# Reshaping a nanobody against LptA

The starting design is a nanobody set against the strands and loops of LptA, a bacterial periplasmic protein that helps transport lipopolysaccharide.

Target: MNAENMKKEVHFLGNVMIKQANNWLHGDKVIVYFDENNATNKYEAIGKVTFEFKKEKSFYKGSANKVTYFPVKSQYILTGKAVIDDQVNKRHVNGDEIVFDMLTGNANVKGSRKKPVKFIFDMENAK

Starting nanobody: QVQLQESGGGLVQAGGSLRLSCAVSGSNVKFLNMDWYRQAPGKQRELVASLMSDGIEIYADSVKGRFTITRDNAKNTVYLQMNSLKPEDTAVYYCHAVARSPRNPDELDHYWGQGTQVTVSS

Structure prediction before any mutation:
């Protein structure tokens, strides 16, 4: 009974892995949320979340207490002791909350009074 | 209306492989969230793997790296490829589908197959 049937939600309990192509994310619990049109709205991984994302020549690793993934936007929100490390360019970002856009490579740290941090994806290597 | 029929279970030696199939009728498999569960004697039914309609795969830690869920839309069938089988994988495996109710968006429709036995011997 690792999945629970909640209104608008499906719960997967007991140390689960979410996988999409070469990307994976591991957590203690995963919740899938549906919108009013029967499409998946978001995925929420909770508890000691770790992840690895690969895109072309980029390789990111990270962790947080919670990660929320919006598949339509390709956007990740990392909450609680959030860390993203760019393994290729040796860059890292941490904070209380990081909004990471996988399409642009931008990471915006929230909960800071400073300007957002751009986690620059190298566009010059398109060849 | 959705009906699920599992097949492909059997007896296999530890370290071996099996592929389970779940034939779906009454709906197109590509619009469903499809799961495999298993239940060993005296234990609660537990998630093994899920394939969401958007293509995202979810696995229990106990099977990650060994089991793969896939679907064939042309055959309207979901598969569970089970490699490196262990005696602990012995269970009845159930195919399960989840769909949103078209008339009540606050509810989910659930469909279960009858199960197929997998036995892994040492």
């Amino acid at each position: 009974m690792n999945a629970e049937n909640m209104k608008k939600e499906v719960h997967f309990l007991g140390n689960v892995m979410i996988k999409q192509a070469n990307n994976w994310l591991h957590g203690d619990k995963v919740i899938v949320y549906f919108d009013e049109n029967n499409a998946t709205n978001k995925y929420e991984a909770i508890g000691k979340v770790t992840f690895e994302f690969k895109k072309e020549k980029s390789f990111y690793k990270g962790s947080a207490n919670k990660v929320t993934y919006f598949p339509v936007k390709s956007q990740y929100i990392l909450t609680g002791k959030a860390v993203i490390d760019d393994q290729v360019n040796k860059r890292h970002v941490n904070g209380d909350e990081i909004v990471f856009d996988m399409l642009t490579g931008n990471a915006n740290v929230k909960g800071s009074r400073k300007k957002p941090v751009k986690f620059i994806f190298d566009m010059e290597n398109a060849k | 209306q959705v009906q699920l029929q599992e097949s492909g279970g059997g007896l296999v030696q530890a370290g071996g492989s099996l592929r389970l199939s779940c034939a779906v009728s009454g709906s197109n498999v590509k619009f469903l969230n499809m799961d495999w569960y298993r239940q060993a004697p005296g234990k609660q039914r537990e998630l093994v793997a899920s394939l969401m309609s958007d293509g995202i795969e979810i696995y229990a830690d106990s099977v990650k790296g060994r089991f793969t869920i896939t679907r064939d839309n042309a055959k309207n069938t979901v598969y569970l490829q089970m490699n490196s089988l262990k005696p602990e994988d012995t269970a009845v495996y159930y195919c399960h589908a989840v769909a949103r109710s078209p008339r009540n968006p606050d509810e989910l429709d659930h469909y279960w197959g009858q199960g197929t036995q997998v036995t892994v011997s040492s």

Numbering is sequential along each chain. The nanobody's CDR2 pairs backbone to backbone with target Met17 and Lys19 and lays side chains against target Phe12, Val32 and Tyr43. CDR1 and CDR3 meet target Phe34.

All structures and binding effects here are computed, not measured. Each variant is built on and compared with the working design, the best so far, and succeeds it only by improving on it. Residues not labelled as the target's belong to the nanobody.

## L32K and P102R

What do basic replacements in CDR1 and CDR3 do?

Prediction: The variant binds better and becomes the working design. Leu32 has no lasting contact, whereas Lys32 lies against target Phe34 and hydrogen-bonds to target Asn38. Position 102 stays unengaged, so lysine is the likelier contributor, although Asp106 loses its salt bridge to target Lys8.

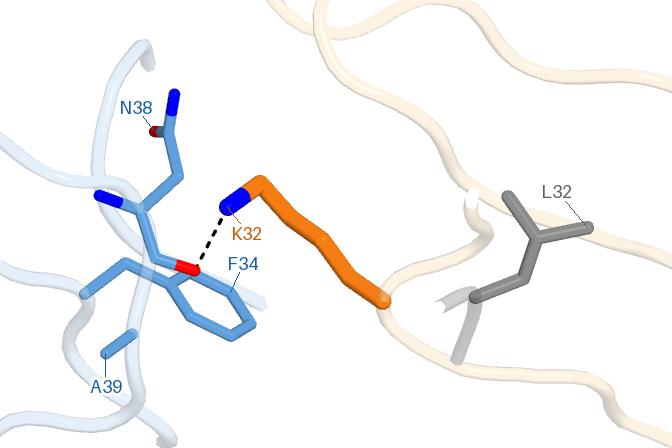
L32K beside target Phe34, Asn38 and Ala39, with the old side chain gray, the new orange and target residues blue. These views use one predicted model apiece and draw its polar contacts as dashes; some don't hold up in repeat predictions, and the text doesn't count them.

## I56S and H96N

How do these small polar replacements fare?

Prediction: Binding is worse. In CDR2, Ile56 rests against target Gln20, Tyr43 and Tyr69. Serine hydrogen-bonds to the first two, but probably cannot make up for the lost nonpolar surface. Position 96 engages the target in neither form.

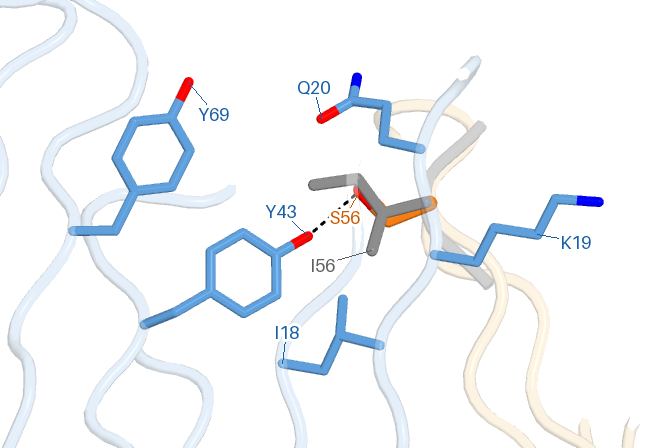
I56S with target Gln20, Tyr43 and Tyr69.

## H96R and D106A

Does making CDR3 more positive matter?

Prediction: Binding is about the same. Arg96 gains only glancing contacts, including target Phe12, while position 106 goes from brushing target Lys7 to brushing Lys8.

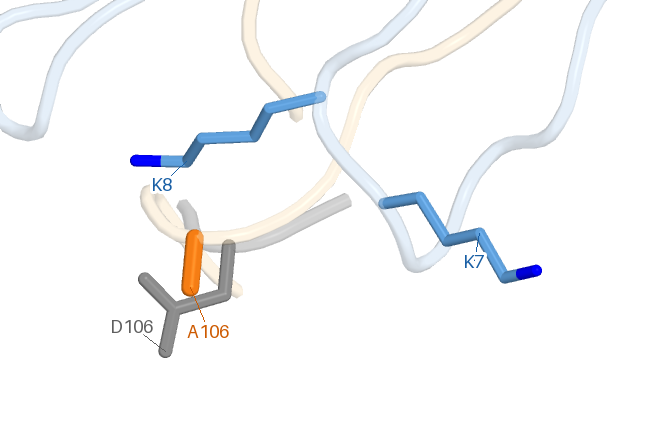
D106A near target Lys7 and Lys8.

## K32L and L108V

What follows from restoring Leu32 and shortening Leu108?

Prediction: This variant binds worse. Position 32 gives up target Phe34 and Asn38, which Val108's new contact with target Met6 apparently cannot offset. That supports a role for Lys32 without isolating it.

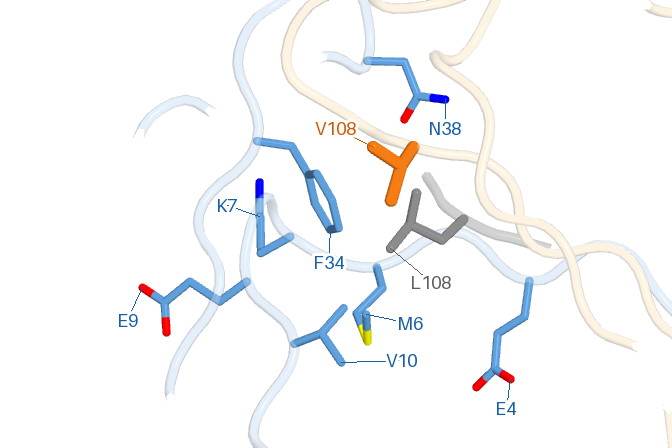
L108V with target Met6, Glu9 and Val10.

## M52W and Y59I

How does CDR2 take this redistribution of bulk?

Prediction: Little changes. Trp52 keeps methionine's contacts with target Val32 and Phe34, trading Tyr43 for Phe12. Ile59 loses tyrosine's side-chain contacts but retains the backbone bond to target Met17.

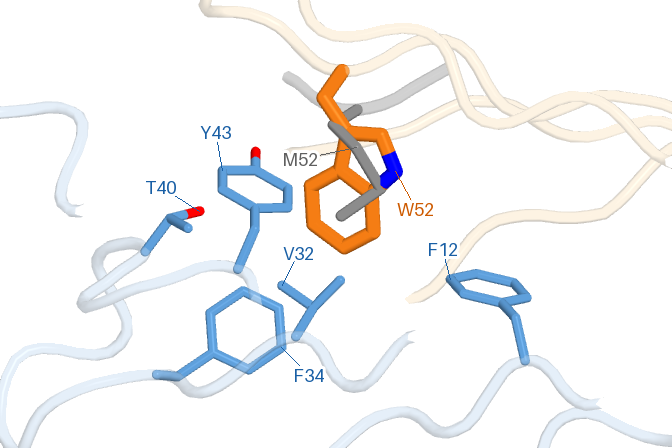
M52W among target Phe12, Val32, Phe34 and Tyr43.

## P105A

What happens when CDR3 loses this proline?

Prediction: Binding holds level. Unlike the unengaged proline, alanine makes a backbone hydrogen bond to target Lys8; a looser loop may cancel the benefit.

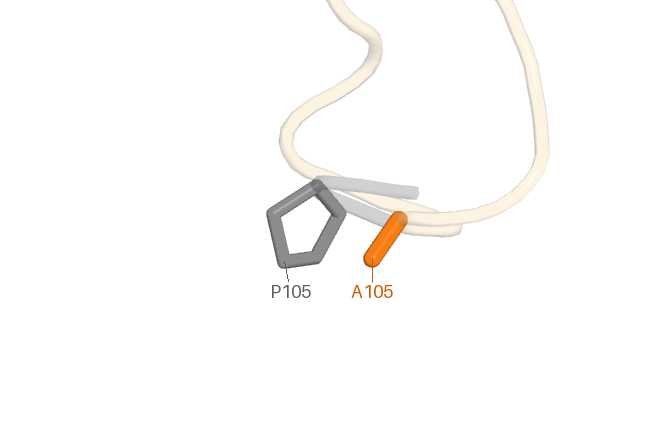
P105A, with the old binder laid onto the new pose.

## I56V and A99S

What comes of trimming Ile56 and adding a hydroxyl in CDR3?

Prediction: There is no clear difference. Valine loses target Tyr69 but still covers Gln20 and Tyr43, apparently enough. Position 99 stays uninvolved, and Asp106 regains its salt bridge.

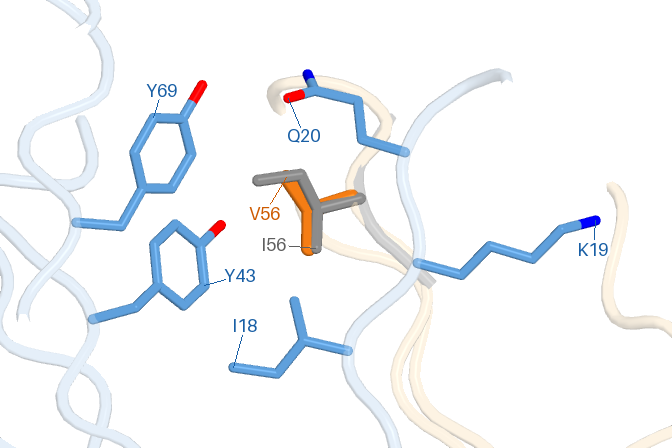
I56V with target Gln20, Tyr43 and Tyr69.

## I56Y

How does tyrosine suit the same site?

Prediction: The variant binds far worse. No reliable placement on the target emerges, so contacts cannot explain why. The ring or its hydroxyl may fit poorly where isoleucine sits.

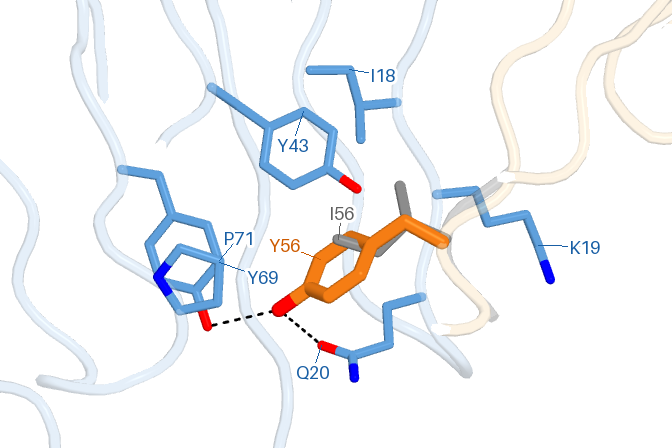
I56Y near target Gln20, Tyr43, Tyr69 and Pro71.

## D54S and E57F

What is the effect of removing these CDR2 acids?

Prediction: The result is worse binding. Phe57 keeps the backbone bond to target Lys19 and adds side-chain contact. Ser54 still hydrogen-bonds to target Tyr43, but neither it nor Met52 now rests against that ring, and Ile56 loses target Tyr69. Thinner aromatic coverage may be responsible.

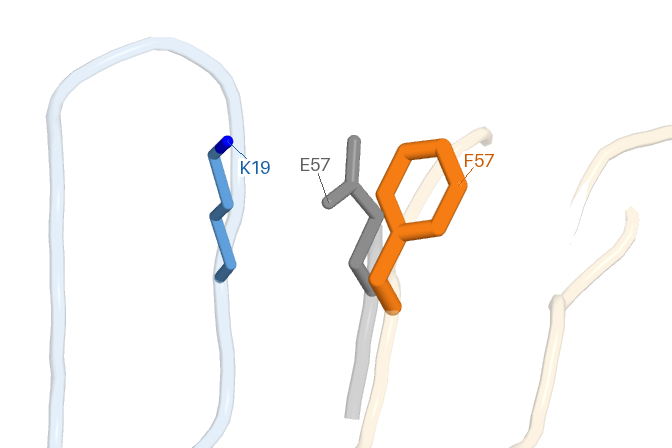
E57F beside target Lys19.

## D106G

Does the Asp106 side chain matter?

Prediction: Binding stays much the same. Aspartate only grazes target Lys7, and glycine grazes Lys7 and Lys8, suggesting that this acid contributes little.

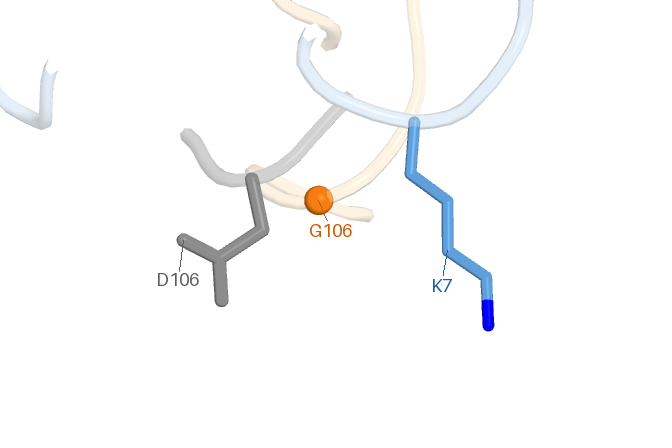
D106G near target Lys7.

## N33V and I58L

How do these aliphatic replacements compare?

Prediction: They leave binding about level. Val33, like asparagine, only skims the target. Leu58 extends beyond target Phe12 to Val16, Ile18 and Val30, yet the wider contact brings no evident benefit.

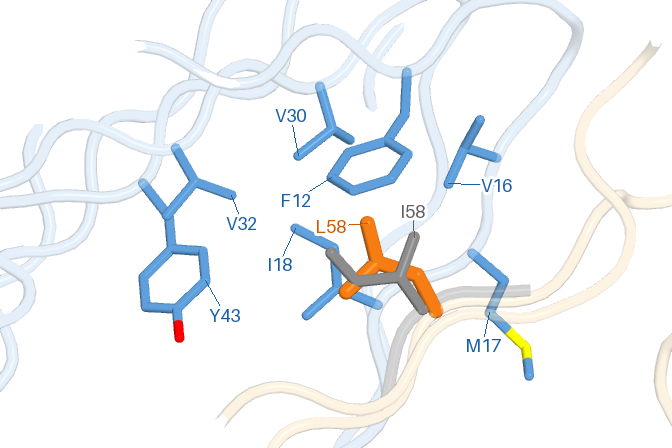
I58L with target Phe12, Val16, Ile18 and Val30.

## R100N

What does a short amide do in place of this CDR3 arginine?

Prediction: It binds better, and the working design takes on Asn100. Arginine merely brushes target Glu36 and Asn38, while asparagine hydrogen-bonds to target Lys8 and Asn38. A compact, neutral group seems to suit these polar loops, even though Lys32 now approaches the like-charged target Lys8.

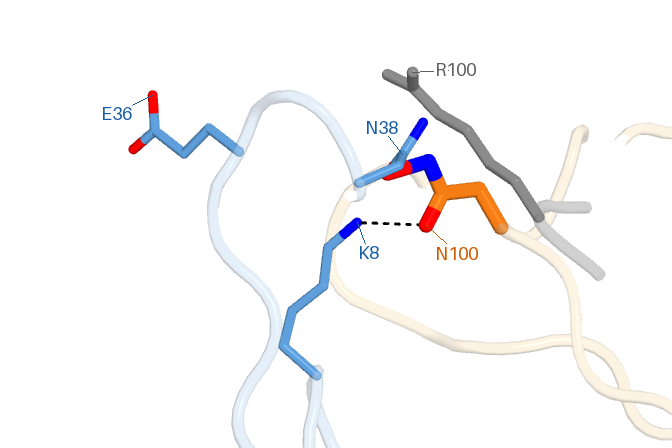
R100N with target Lys8, Glu36 and Asn38.

## I56F

How does phenylalanine fare at position 56?

Prediction: Binding is essentially unchanged. The ring keeps isoleucine's partners and adds target Ile18, while Tyr59 loses side-chain contact with target Met17. Tyrosine's difficulty may therefore lie in its hydroxyl, though the working design has changed in between.

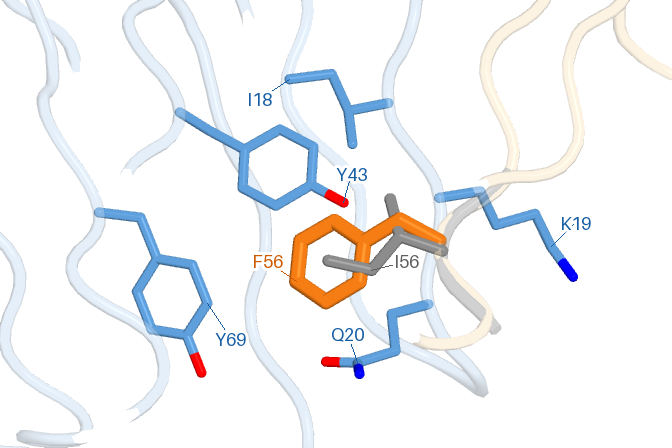
I56F with target Ile18, Gln20, Tyr43 and Tyr69.

## I58W and L108D

What do a larger CDR2 side chain and a CDR3 acid do together?

Prediction: Better binding results, and both replacements join the working design. Trp58 meets target Phe12 and Ile18, as isoleucine does, while Asp108 touches target Lys8 more lightly than leucine. The nanobody shifts: Ser53 gains hydrogen bonds to target Thr40, and Asp54 to Gln20. It gives up the Lys32 bond to target Asn38, the Leu47 contact with target Phe12 and the Tyr59 backbone bond to target Met17. The new seating may explain the gain, but neither replacement can be credited alone.

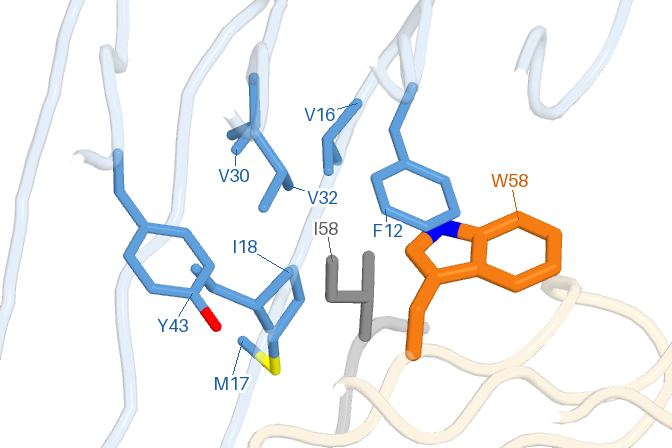
I58W with target Phe12, Ile18 and Val32.

## M52L and S53L

How do neighbouring leucines serve CDR2?

Prediction: They bind worse. Leu52 keeps target Val32 and gains Phe34 but loses Phe12 and Tyr43. Leu53 touches target Asn38 without serine's hydrogen bonds to Asn38 and Thr40. Either loss could matter.

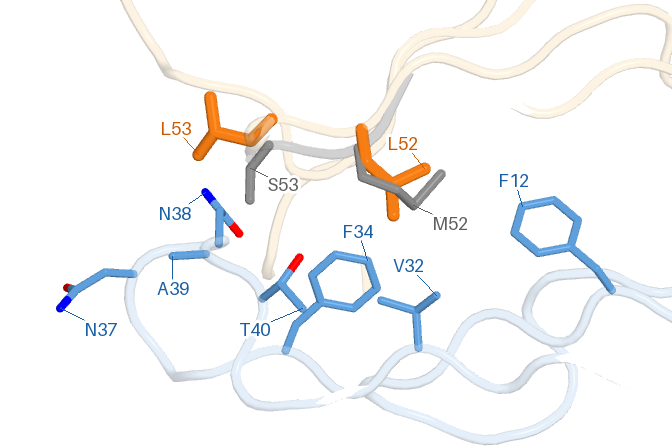
M52L and S53L with target Phe12, Val32, Phe34, Asn38 and Thr40.

## M34E and S53L

What if Leu53 comes with a CDR1 glutamate?

Prediction: Binding is far worse. Serine's hydrogen bonds vanish again, and leucine only skims target Asn38 and Ala39. Position 34 makes no steady contact either way, but usually points into a nanobody's core, where a charge could disturb the fold.

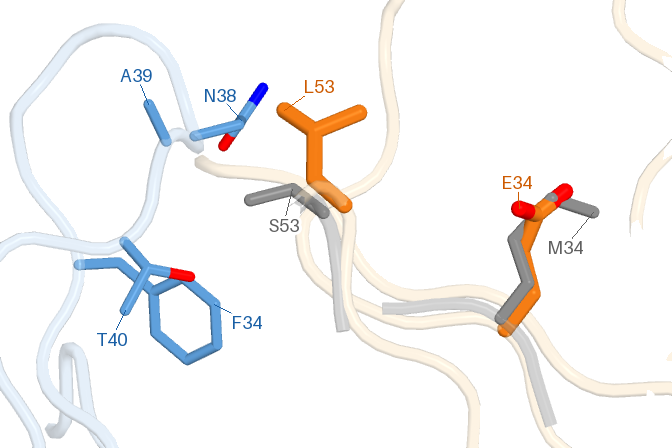
S53L and M34E with target Phe34, Asn38, Ala39 and Thr40.

## D54E and I56Y

How does a longer acid combine with Tyr56?

Prediction: This pair binds far worse, with no dependable docking arrangement. Asp54's hydrogen bonds to target Gln20 and Tyr43 and Ile56's nonpolar contacts have no identifiable substitutes. Tyr56 alone behaves similarly, so Glu54's share is unknown.

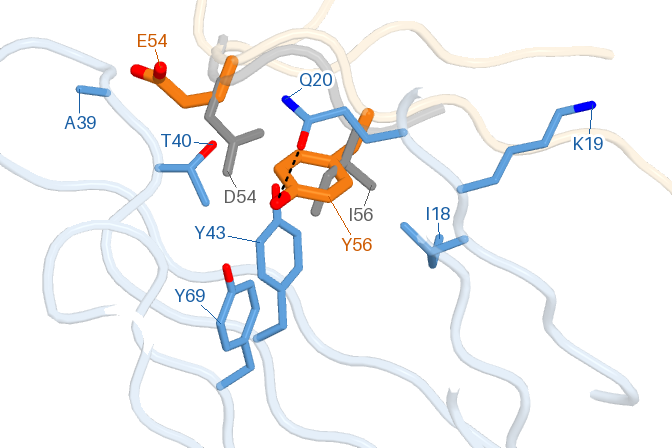
I56Y and D54E near target Gln20, Thr40, Tyr43 and Tyr69.

## The final design

The best design carries L32K, I58W, R100N, P102R and L108D. It is predicted to bind far better than the start, with a confidently modelled interface.

Final nanobody: QVQLQESGGGLVQAGGSLRLSCAVSGSNVKFKNMDWYRQAPGKQRELVASLMSDGIEWYADSVKGRFTITRDNAKNTVYLQMNSLKPEDTAVYYCHAVANSRRNPDEDDHYWGQGTQVTVSS

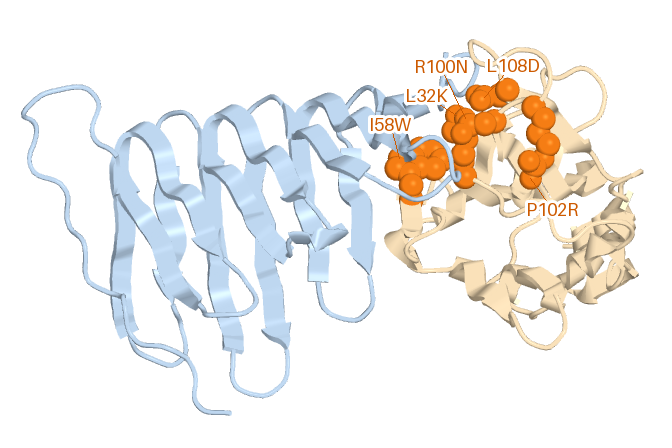
The final complex, target pale blue and nanobody pale orange, with changed side chains as orange spheres.

## What LptA wants from a binder

The predictions favor nonpolar coverage of the target's strands: Met52 and Trp58 over target Phe12, Ile18 and Val32, and Ile56 against target Gln20 and Tyr43, with valine or phenylalanine tolerated at 56. The backbone of position 57 pairs with target Lys19.

Around the target's Asn38 loop, they favor compact hydrogen-bonding groups, most clearly Asn100 and probably Ser53 and Asp54, with Lys32 lying along target Phe34 and Asn38. Positions 105 and 106 appear permissive.

Above all, they disfavor tyrosine at 56. Serine at 56, leucine at 53 and glutamate at 34 also look unfavorable, though each appears only alongside another replacement.